A binder for this site on a peptide synthase from Legionella quinlivanii had to cover exposed aliphatic and aromatic side chains interspersed with polar and positively charged ones. Burying nonpolar surface is generally favorable, but stripping water from a polar group is costly unless that group finds a new partner.

Target sequence: MNTQQFNTLIADEEIPDGLIDSLQKCWLELFNSTSIDLNESFFHLGADSITVLKLLFRIQQQFGIRLVFRDIFENPTINLQAHLIKCKTHELS

Starting minibinder, 88 residues: SAEEIAQRLQYLIGMVEYFLEKSNLSEEGKRAFRRAIEELKEIKERFKREPNKERLRREVERVLSRLARYHPIFNGGMVRAVVELLLQ

Modelled complex:
Amino acid sequence: MNTQQFNTLIADEEIPDGLIDSLQKCWLELFNSTSIDLNESFFHLGADSITVLKLLFRIQQQFGIRLVFRDIFENPTINLQAHLIKCKTHELS
Amino acid sequence: SAEEIAQRLQYLIGMVEYFLEKSNLSEEGKRAFRRAIEELKEIKERFKREPNKERLRREVERVLSRLARYHPIFNGGMVRAVVELLLQ
């Protein structure tokens, strides 16, 4: 999905379900898990600094969004990160 | 690819910057972290111009290993894991 297609989806003022589903899939793969609550803390799942780096790589690959290390600490849940990704995608338009 | 590795280096720089900001380091430790950040930036730019994975491994290991005396997060296991992640 290119940046312009993302901006069109975001104009509906809600986080698209596809964004949340894709981000949850990244987390499930990262933790080798079958289920993670959307409000579960990244760090409560046992993540460390290496896990943060891996997540940053996957978010860049999946969404084309360059987050920084601090962003994960300030936005530790799937819901918070999805909102941040939506905002960053809008800024790129 | 070389672009992917360069981006991973940028994330690593961000990690070192984060611990510089959040840690209660001595002035010597702060100087060491700032130097490490500058060296990692130089390493990233050099890699972009002249990609060489084995050179990158040695240079990053050397830089991060020096931080261990100022912050325990940069122990040998962590440094090795970061380098493996950069080069995968």

The target's nonpolar surface comprised I50, L53, L56, F57, F69 and F73, with S49, K54, Q60, R66 and R70 alongside. The binder met it with helices 1 and 4. All structures and binding outcomes here were computed, and none was measured. A script made each mutant from the baseline, the best design up to that point.

Y11→W with E21→Y probably left the binder holding the target less tightly, by prediction. On binder helix 1, Y11 had rested against the target's L56 and F57, and E21 had formed a salt bridge with its R70. The mutant could not be placed reliably, so neither the larger ring nor the lost charge could be singled out.

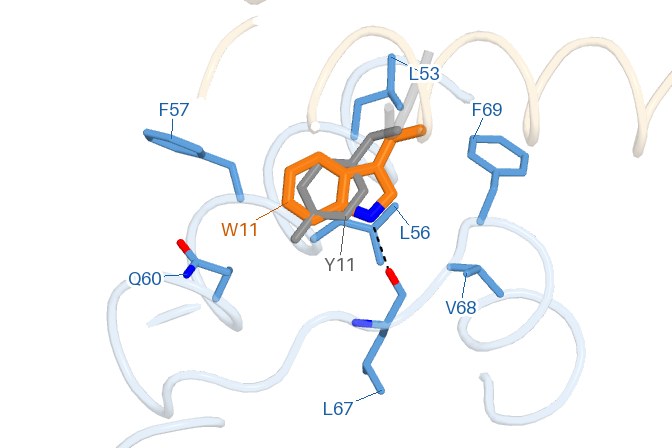
Y11→W near target L56, F57 and Q60, with the old side chain gray, the new one orange and target residues blue. Here and below, any dashes link polar atoms that lie close in one sampled model; some don't hold up in repeat predictions, and the text doesn't count them.

F19→Y was evaluated next, and the predicted effect on binding was strongly favorable. F19, on helix 1, had only grazed the target's S49 and F69, whereas tyrosine hydrogen-bonded to S49 and lay against F69. The added hydroxyl plausibly anchored the ring where polar and nonpolar surface met. This mutant became the baseline.

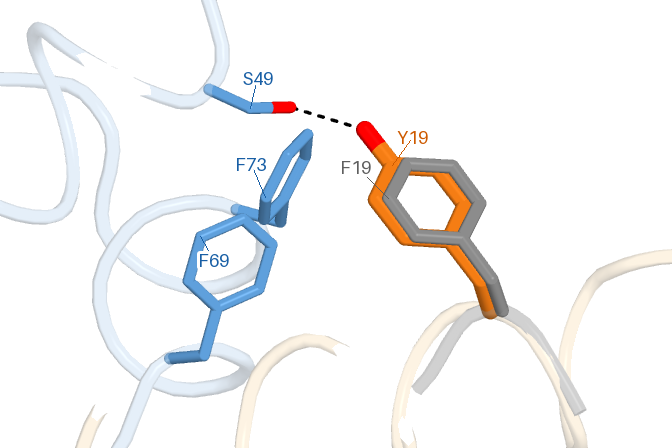
F19→Y beside target S49, F69 and F73.

Relative to that baseline, Y19→M, E21→Y and A81→L made a far poorer predicted binder. Methionine lost the hydrogen bond to target S49 and the packing on F69, Y21 gave up the salt bridge to target R70, and L81, on helix 4, lost alanine's contact with target I50. Any of these losses could have contributed.

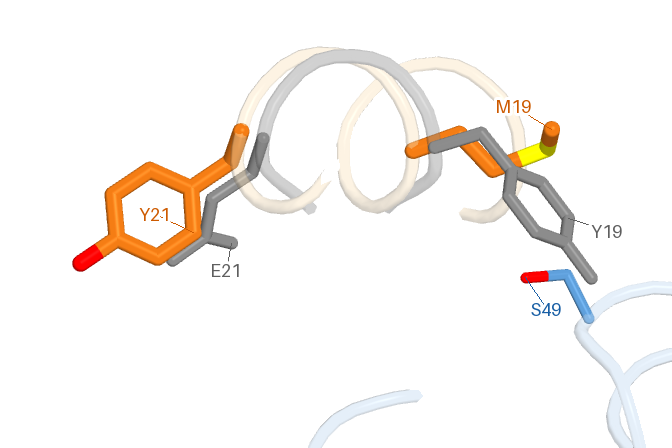
Y19→M and E21→Y with target S49, the old binder laid onto the new pose.

For the mutant carrying Q7→E, M15→I and M78→F, computed affinity was much lower. In the baseline, Q7 had brushed target R66, M15 had reached from helix 1 to target L53 and F69, and M78 had reached from helix 4 to target S49 and I50. No dependable arrangement emerged to show what replaced those contacts.

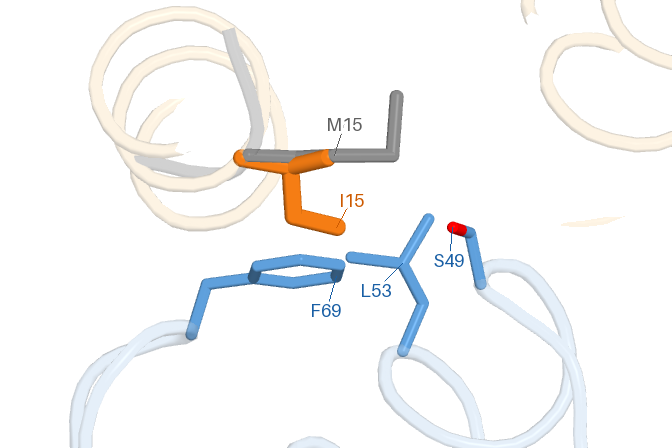
M15→I near target S49, L53 and F69, the mutant laid onto the earlier design's pose.

Q7→S and A81→G came next, and predicted affinity improved. S7 made no lasting contact, G81 only skimmed the target's I50, and the binder's M78 and V82 both lost their packing on I50. These contacts did not explain the gain. Both mutations were carried forward.

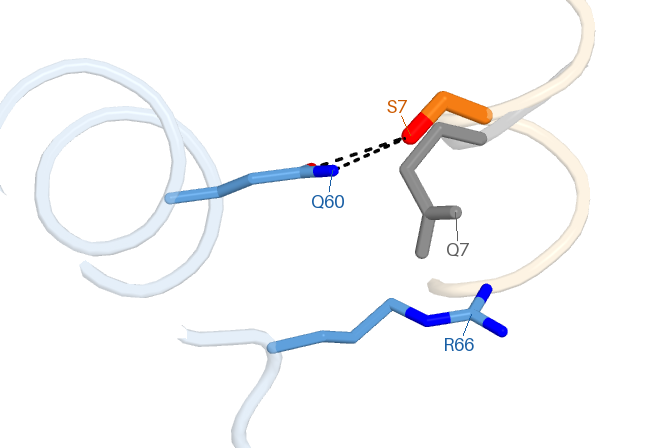
Q7→S beside target Q60 and R66.

Under Y11→E, Y18→F and Y19→V, the modelled interaction was heavily disfavored, and the binder's position became uncertain. On helix 1, Y11 had engaged target L56, F57, Q60 and R66, Y18 had covered target F69, R70 and F73, and Y19 had spanned target S49 and F69. Losing two aromatic rings together may have removed too much packing.

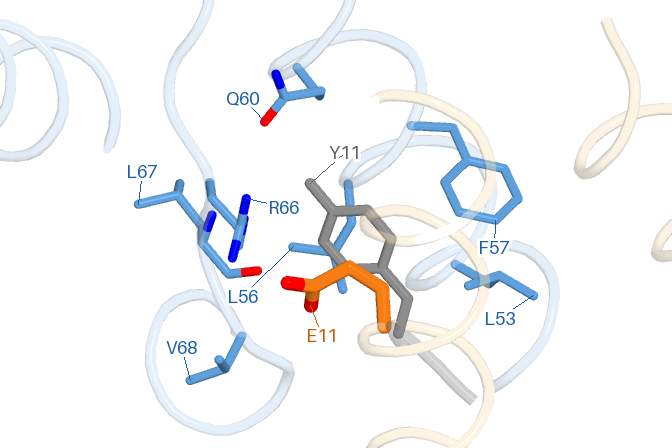
Y11→E near target L56, F57, Q60 and R66.

Y11→D alone was expected to leave the binder attached less tightly. Aspartate still touched the target's L56 and F57 and gained a salt bridge to R66, but lost tyrosine's hydrogen bond to Q60. The ion pair apparently did not repay the cost of replacing a broad ring with a small charged group beside nonpolar residues.

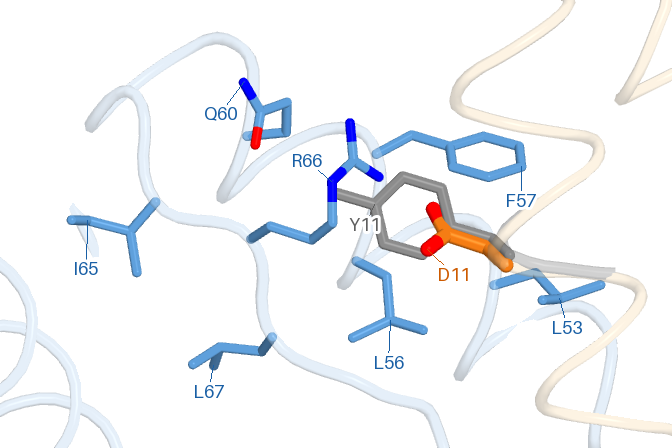
Y11→D among target L56, F57, Q60 and R66.

When Y11→V, M15→F and Y18→V were evaluated together, the prediction was strongly unfavorable. The original side chains lay on successive turns of helix 1, covering the target from F57 through L53 to F69 and F73. Redistributing their bulk may have spoiled the fit, although the model was too uncertain to show how.

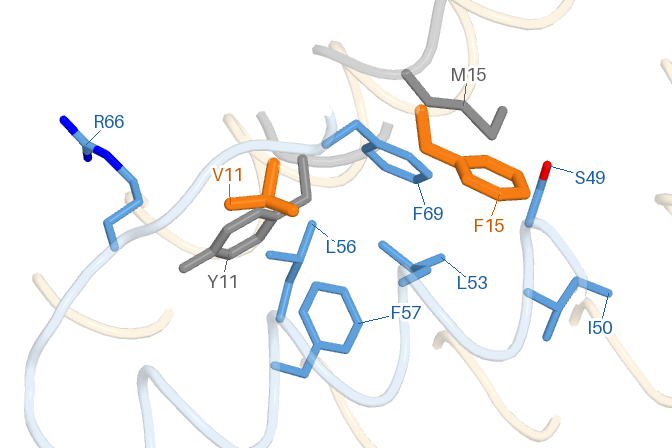
Y11→V and M15→F near target L53, L56, F57 and F69.

Compared with the baseline, L12→W gave a much poorer predicted binder. L12, on helix 1, had made only glancing contact with target L53, and the mutant had no trustworthy docking. A lightly contacting position need not have spare room, and the indole may simply have been too large.

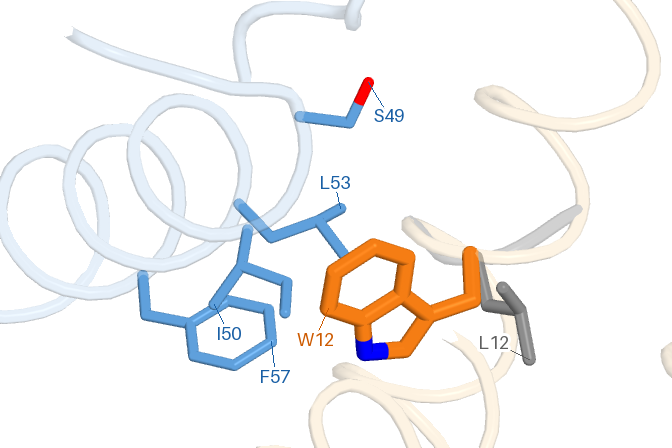
L12→W near target S49, I50, L53 and F57, the mutant laid onto the earlier design's pose.

With M15→W, I73→Q and L85→F, computed affinity was similar to the baseline's. W15 left target L53, kept F69 and hydrogen-bonded to S49, which also bonded to Q73 in a binder loop. On helix 4, F85 covered target L53, K54 and F57 as leucine had. The binder's Y19 lost its hold on S49 and F69, so gains and losses may have cancelled. The baseline stayed.

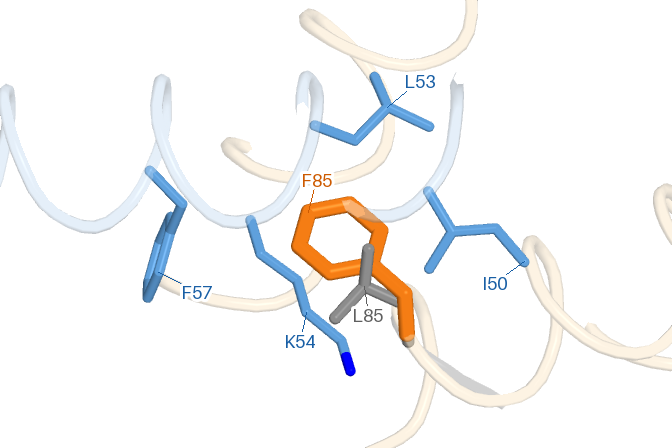
L85→F beside target I50, L53, K54 and F57.

M15→Y and I73→E followed, and predicted affinity worsened sharply. M15 had lain against target L53 and F69, while binder I73 had just reached target S49. A hydroxyl and a carboxylate might have been costly to bury there, but without a credible complex this remained conjecture.

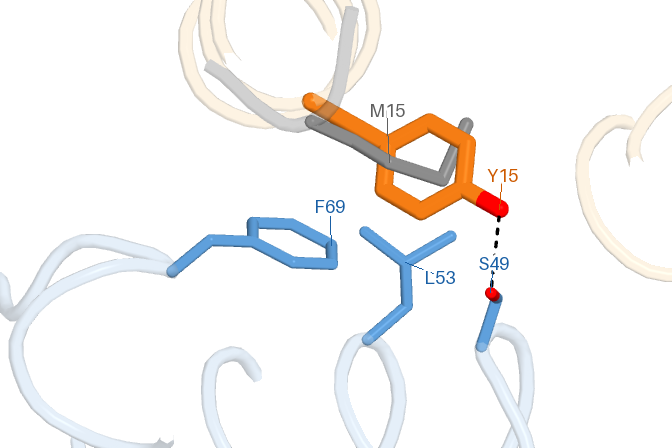
M15→Y near target S49, L53 and F69.

Under L12→V, E21→D and R35→E, the modelled interaction was favored. E21 had scarcely met target R70 in this baseline, whereas the shorter D21 formed a salt bridge with it. V12 grazed target L53 as leucine had, E35 on helix 2 made no steady contact, and binder V82 regained target I50. The salt bridge was a plausible contributor, though it was not tested alone. All three mutations entered the baseline.

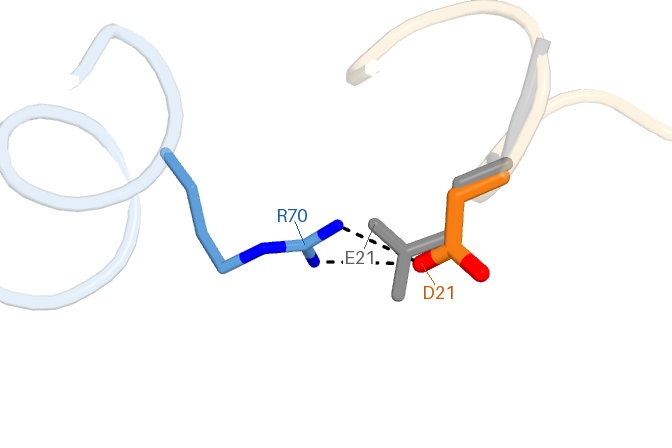
E21→D beside target R70.

R69→A probably left binding about as tight as before, according to the model. Neither side chain, on binder helix 3, had a persistent contact with the target, which fitted the outcome. The mutation was not kept.

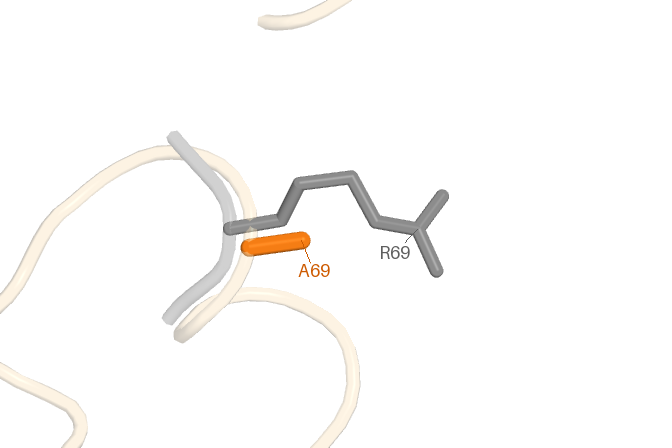
R69→A, with no target residue close enough to be drawn.

Y18→F was evaluated by itself, and the predicted effect was neutral. Phenylalanine covered the target's F69, R70 and F73 just as tyrosine had, suggesting that the ring did the work and this hydroxyl was dispensable. The baseline retained Y18.

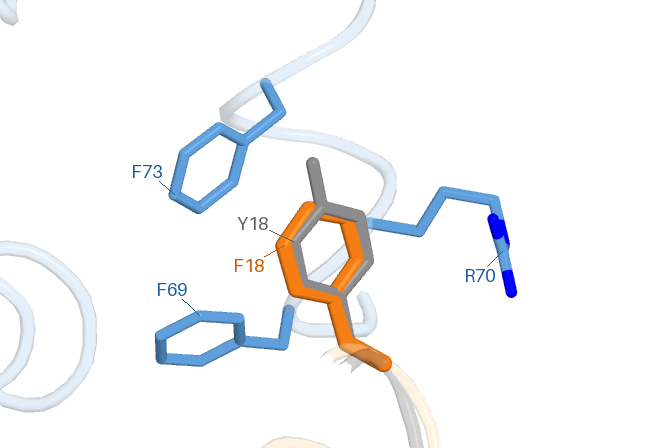
Y18→F against target F69, R70 and F73.

Relative to the baseline, S7→Y with G81→M made a far weaker binder in the prediction. By now S7 hydrogen-bonded to both Q60 and R66 of the target, and tyrosine held only R66. M81 leaned on target I50, but binder Y11 lost its hydrogen bond to Q60, and binder V82 and L85 came off I50 and L53, respectively. Added bulk at either position may have displaced neighboring contacts.

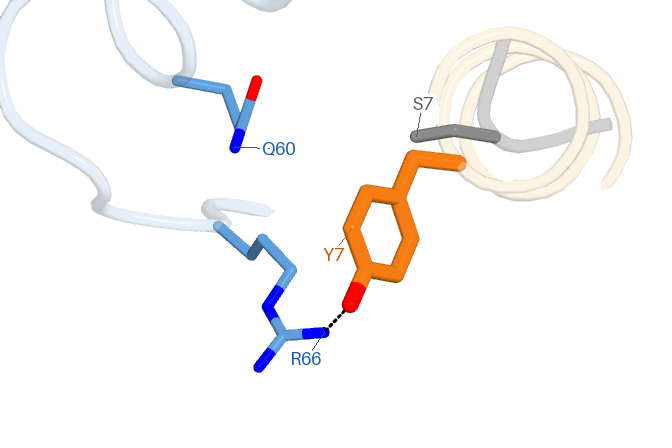
S7→Y beside target Q60 and R66.

For the single mutant Y19→V, computed affinity was far lower. Valine kept neither the hydrogen bond to target S49 nor the packing against F69. Together with F19→Y, this suggested that the position rewarded both the reach of a ring and a polar tip.

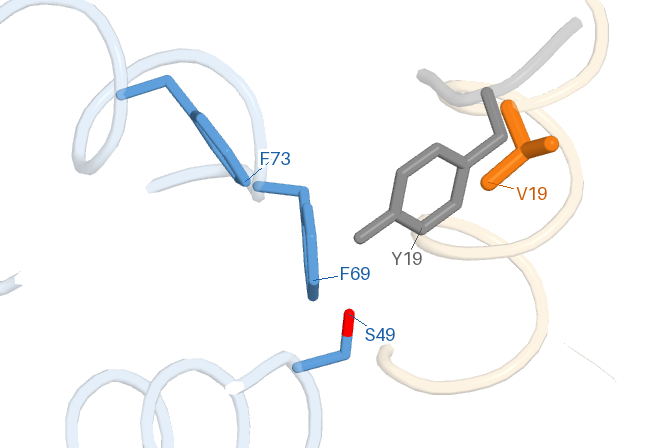
Y19→V near target S49, F69 and F73.

E59→D was tried, and predicted affinity was maintained. Shortening this acid on binder helix 3 preserved its charge, and neither version steadily engaged the target. The baseline was unchanged.

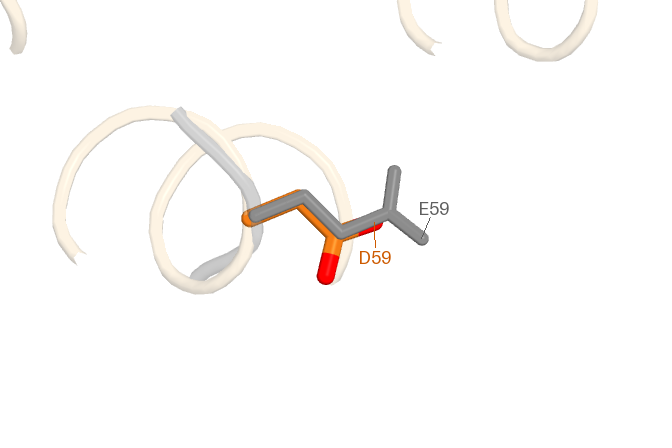
E59→D, with no target residue near enough to appear.

Under Y11→D and D21→E, the modelled interaction was disfavored. D11 again traded the hydrogen bond to target Q60 for a salt bridge to R66, while E21 preserved the pairing with target R70. Position 11 was the likelier cause, since Y11→D alone had set back an earlier baseline.

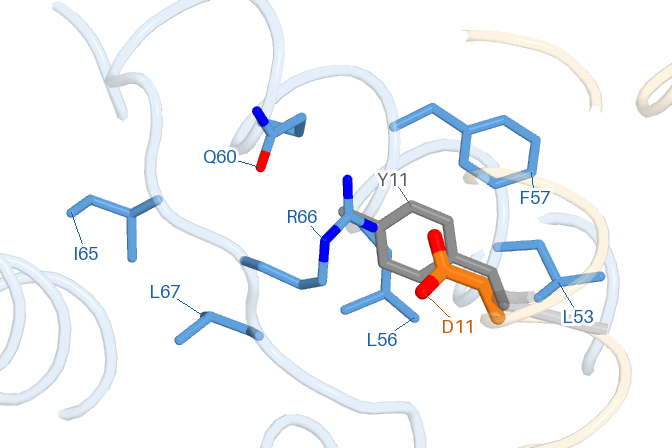
Y11→D with target L56, F57, Q60 and R66.

Y11→D, Y19→R and I43→V were predicted to loosen binding. D11 made the same trade, R19 kept a hydrogen bond to target S49 but lost F69, and position 43 on helix 2 remained without steady contact. The decline resembled those of the other Y11→D mutants, hinting that arginine could partly stand in for Y19.

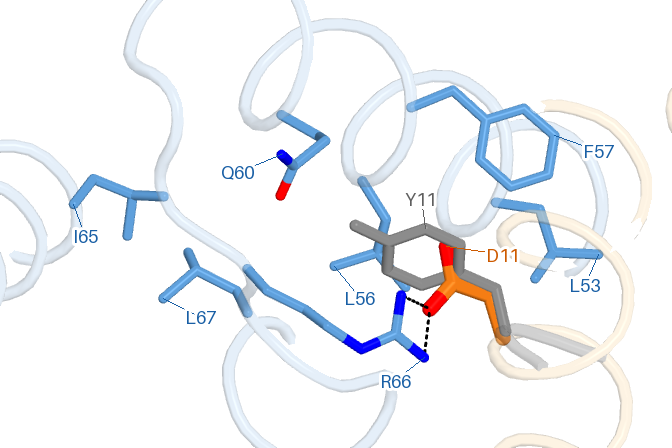
Y11→D near target L53, L56, F57, Q60 and R66.

The best design overall carried Q7→S, L12→V, F19→Y, E21→D, R35→E and A81→G. It was predicted to bind far better than the starting design, and its interface was modelled with confidence.

Final sequence: SAEEIASRLQYVIGMVEYYLDKSNLSEEGKRAFREAIEELKEIKERFKREPNKERLRREVERVLSRLARYHPIFNGGMVRGVVELLLQ

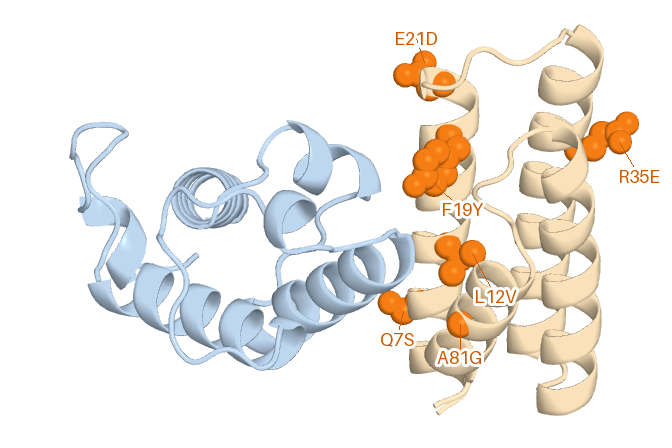
The whole final complex, with the target pale blue, the binder pale orange and side chains that differ from the start as orange spheres.

The predictions favored a largely aromatic face on binder helix 1, with polar tips where the target offered partners. Tyrosine suited position 19, joining target S49 and F69, and position 11, covering target L56 and F57 while bonding to Q60. Either tyrosine or phenylalanine served at 18, against target F69, R70 and F73. Methionine at 15 fitted target L53 and F69, and tryptophan was tolerated in one combination. Around this core, the favored design placed serine at 7 by target Q60 and R66, arginine at 8 on F57, and an acid at 21 opposite R70. From helix 4, nonpolar V82 and L85 covered target I50, L53, K54 and F57.

The predictions argued against aspartate at binder position 11, despite its salt bridge, and against valine at 19 and tryptophan at 12. They also leaned toward keeping positions 7 and 81 small, although that evidence came only from combined mutations.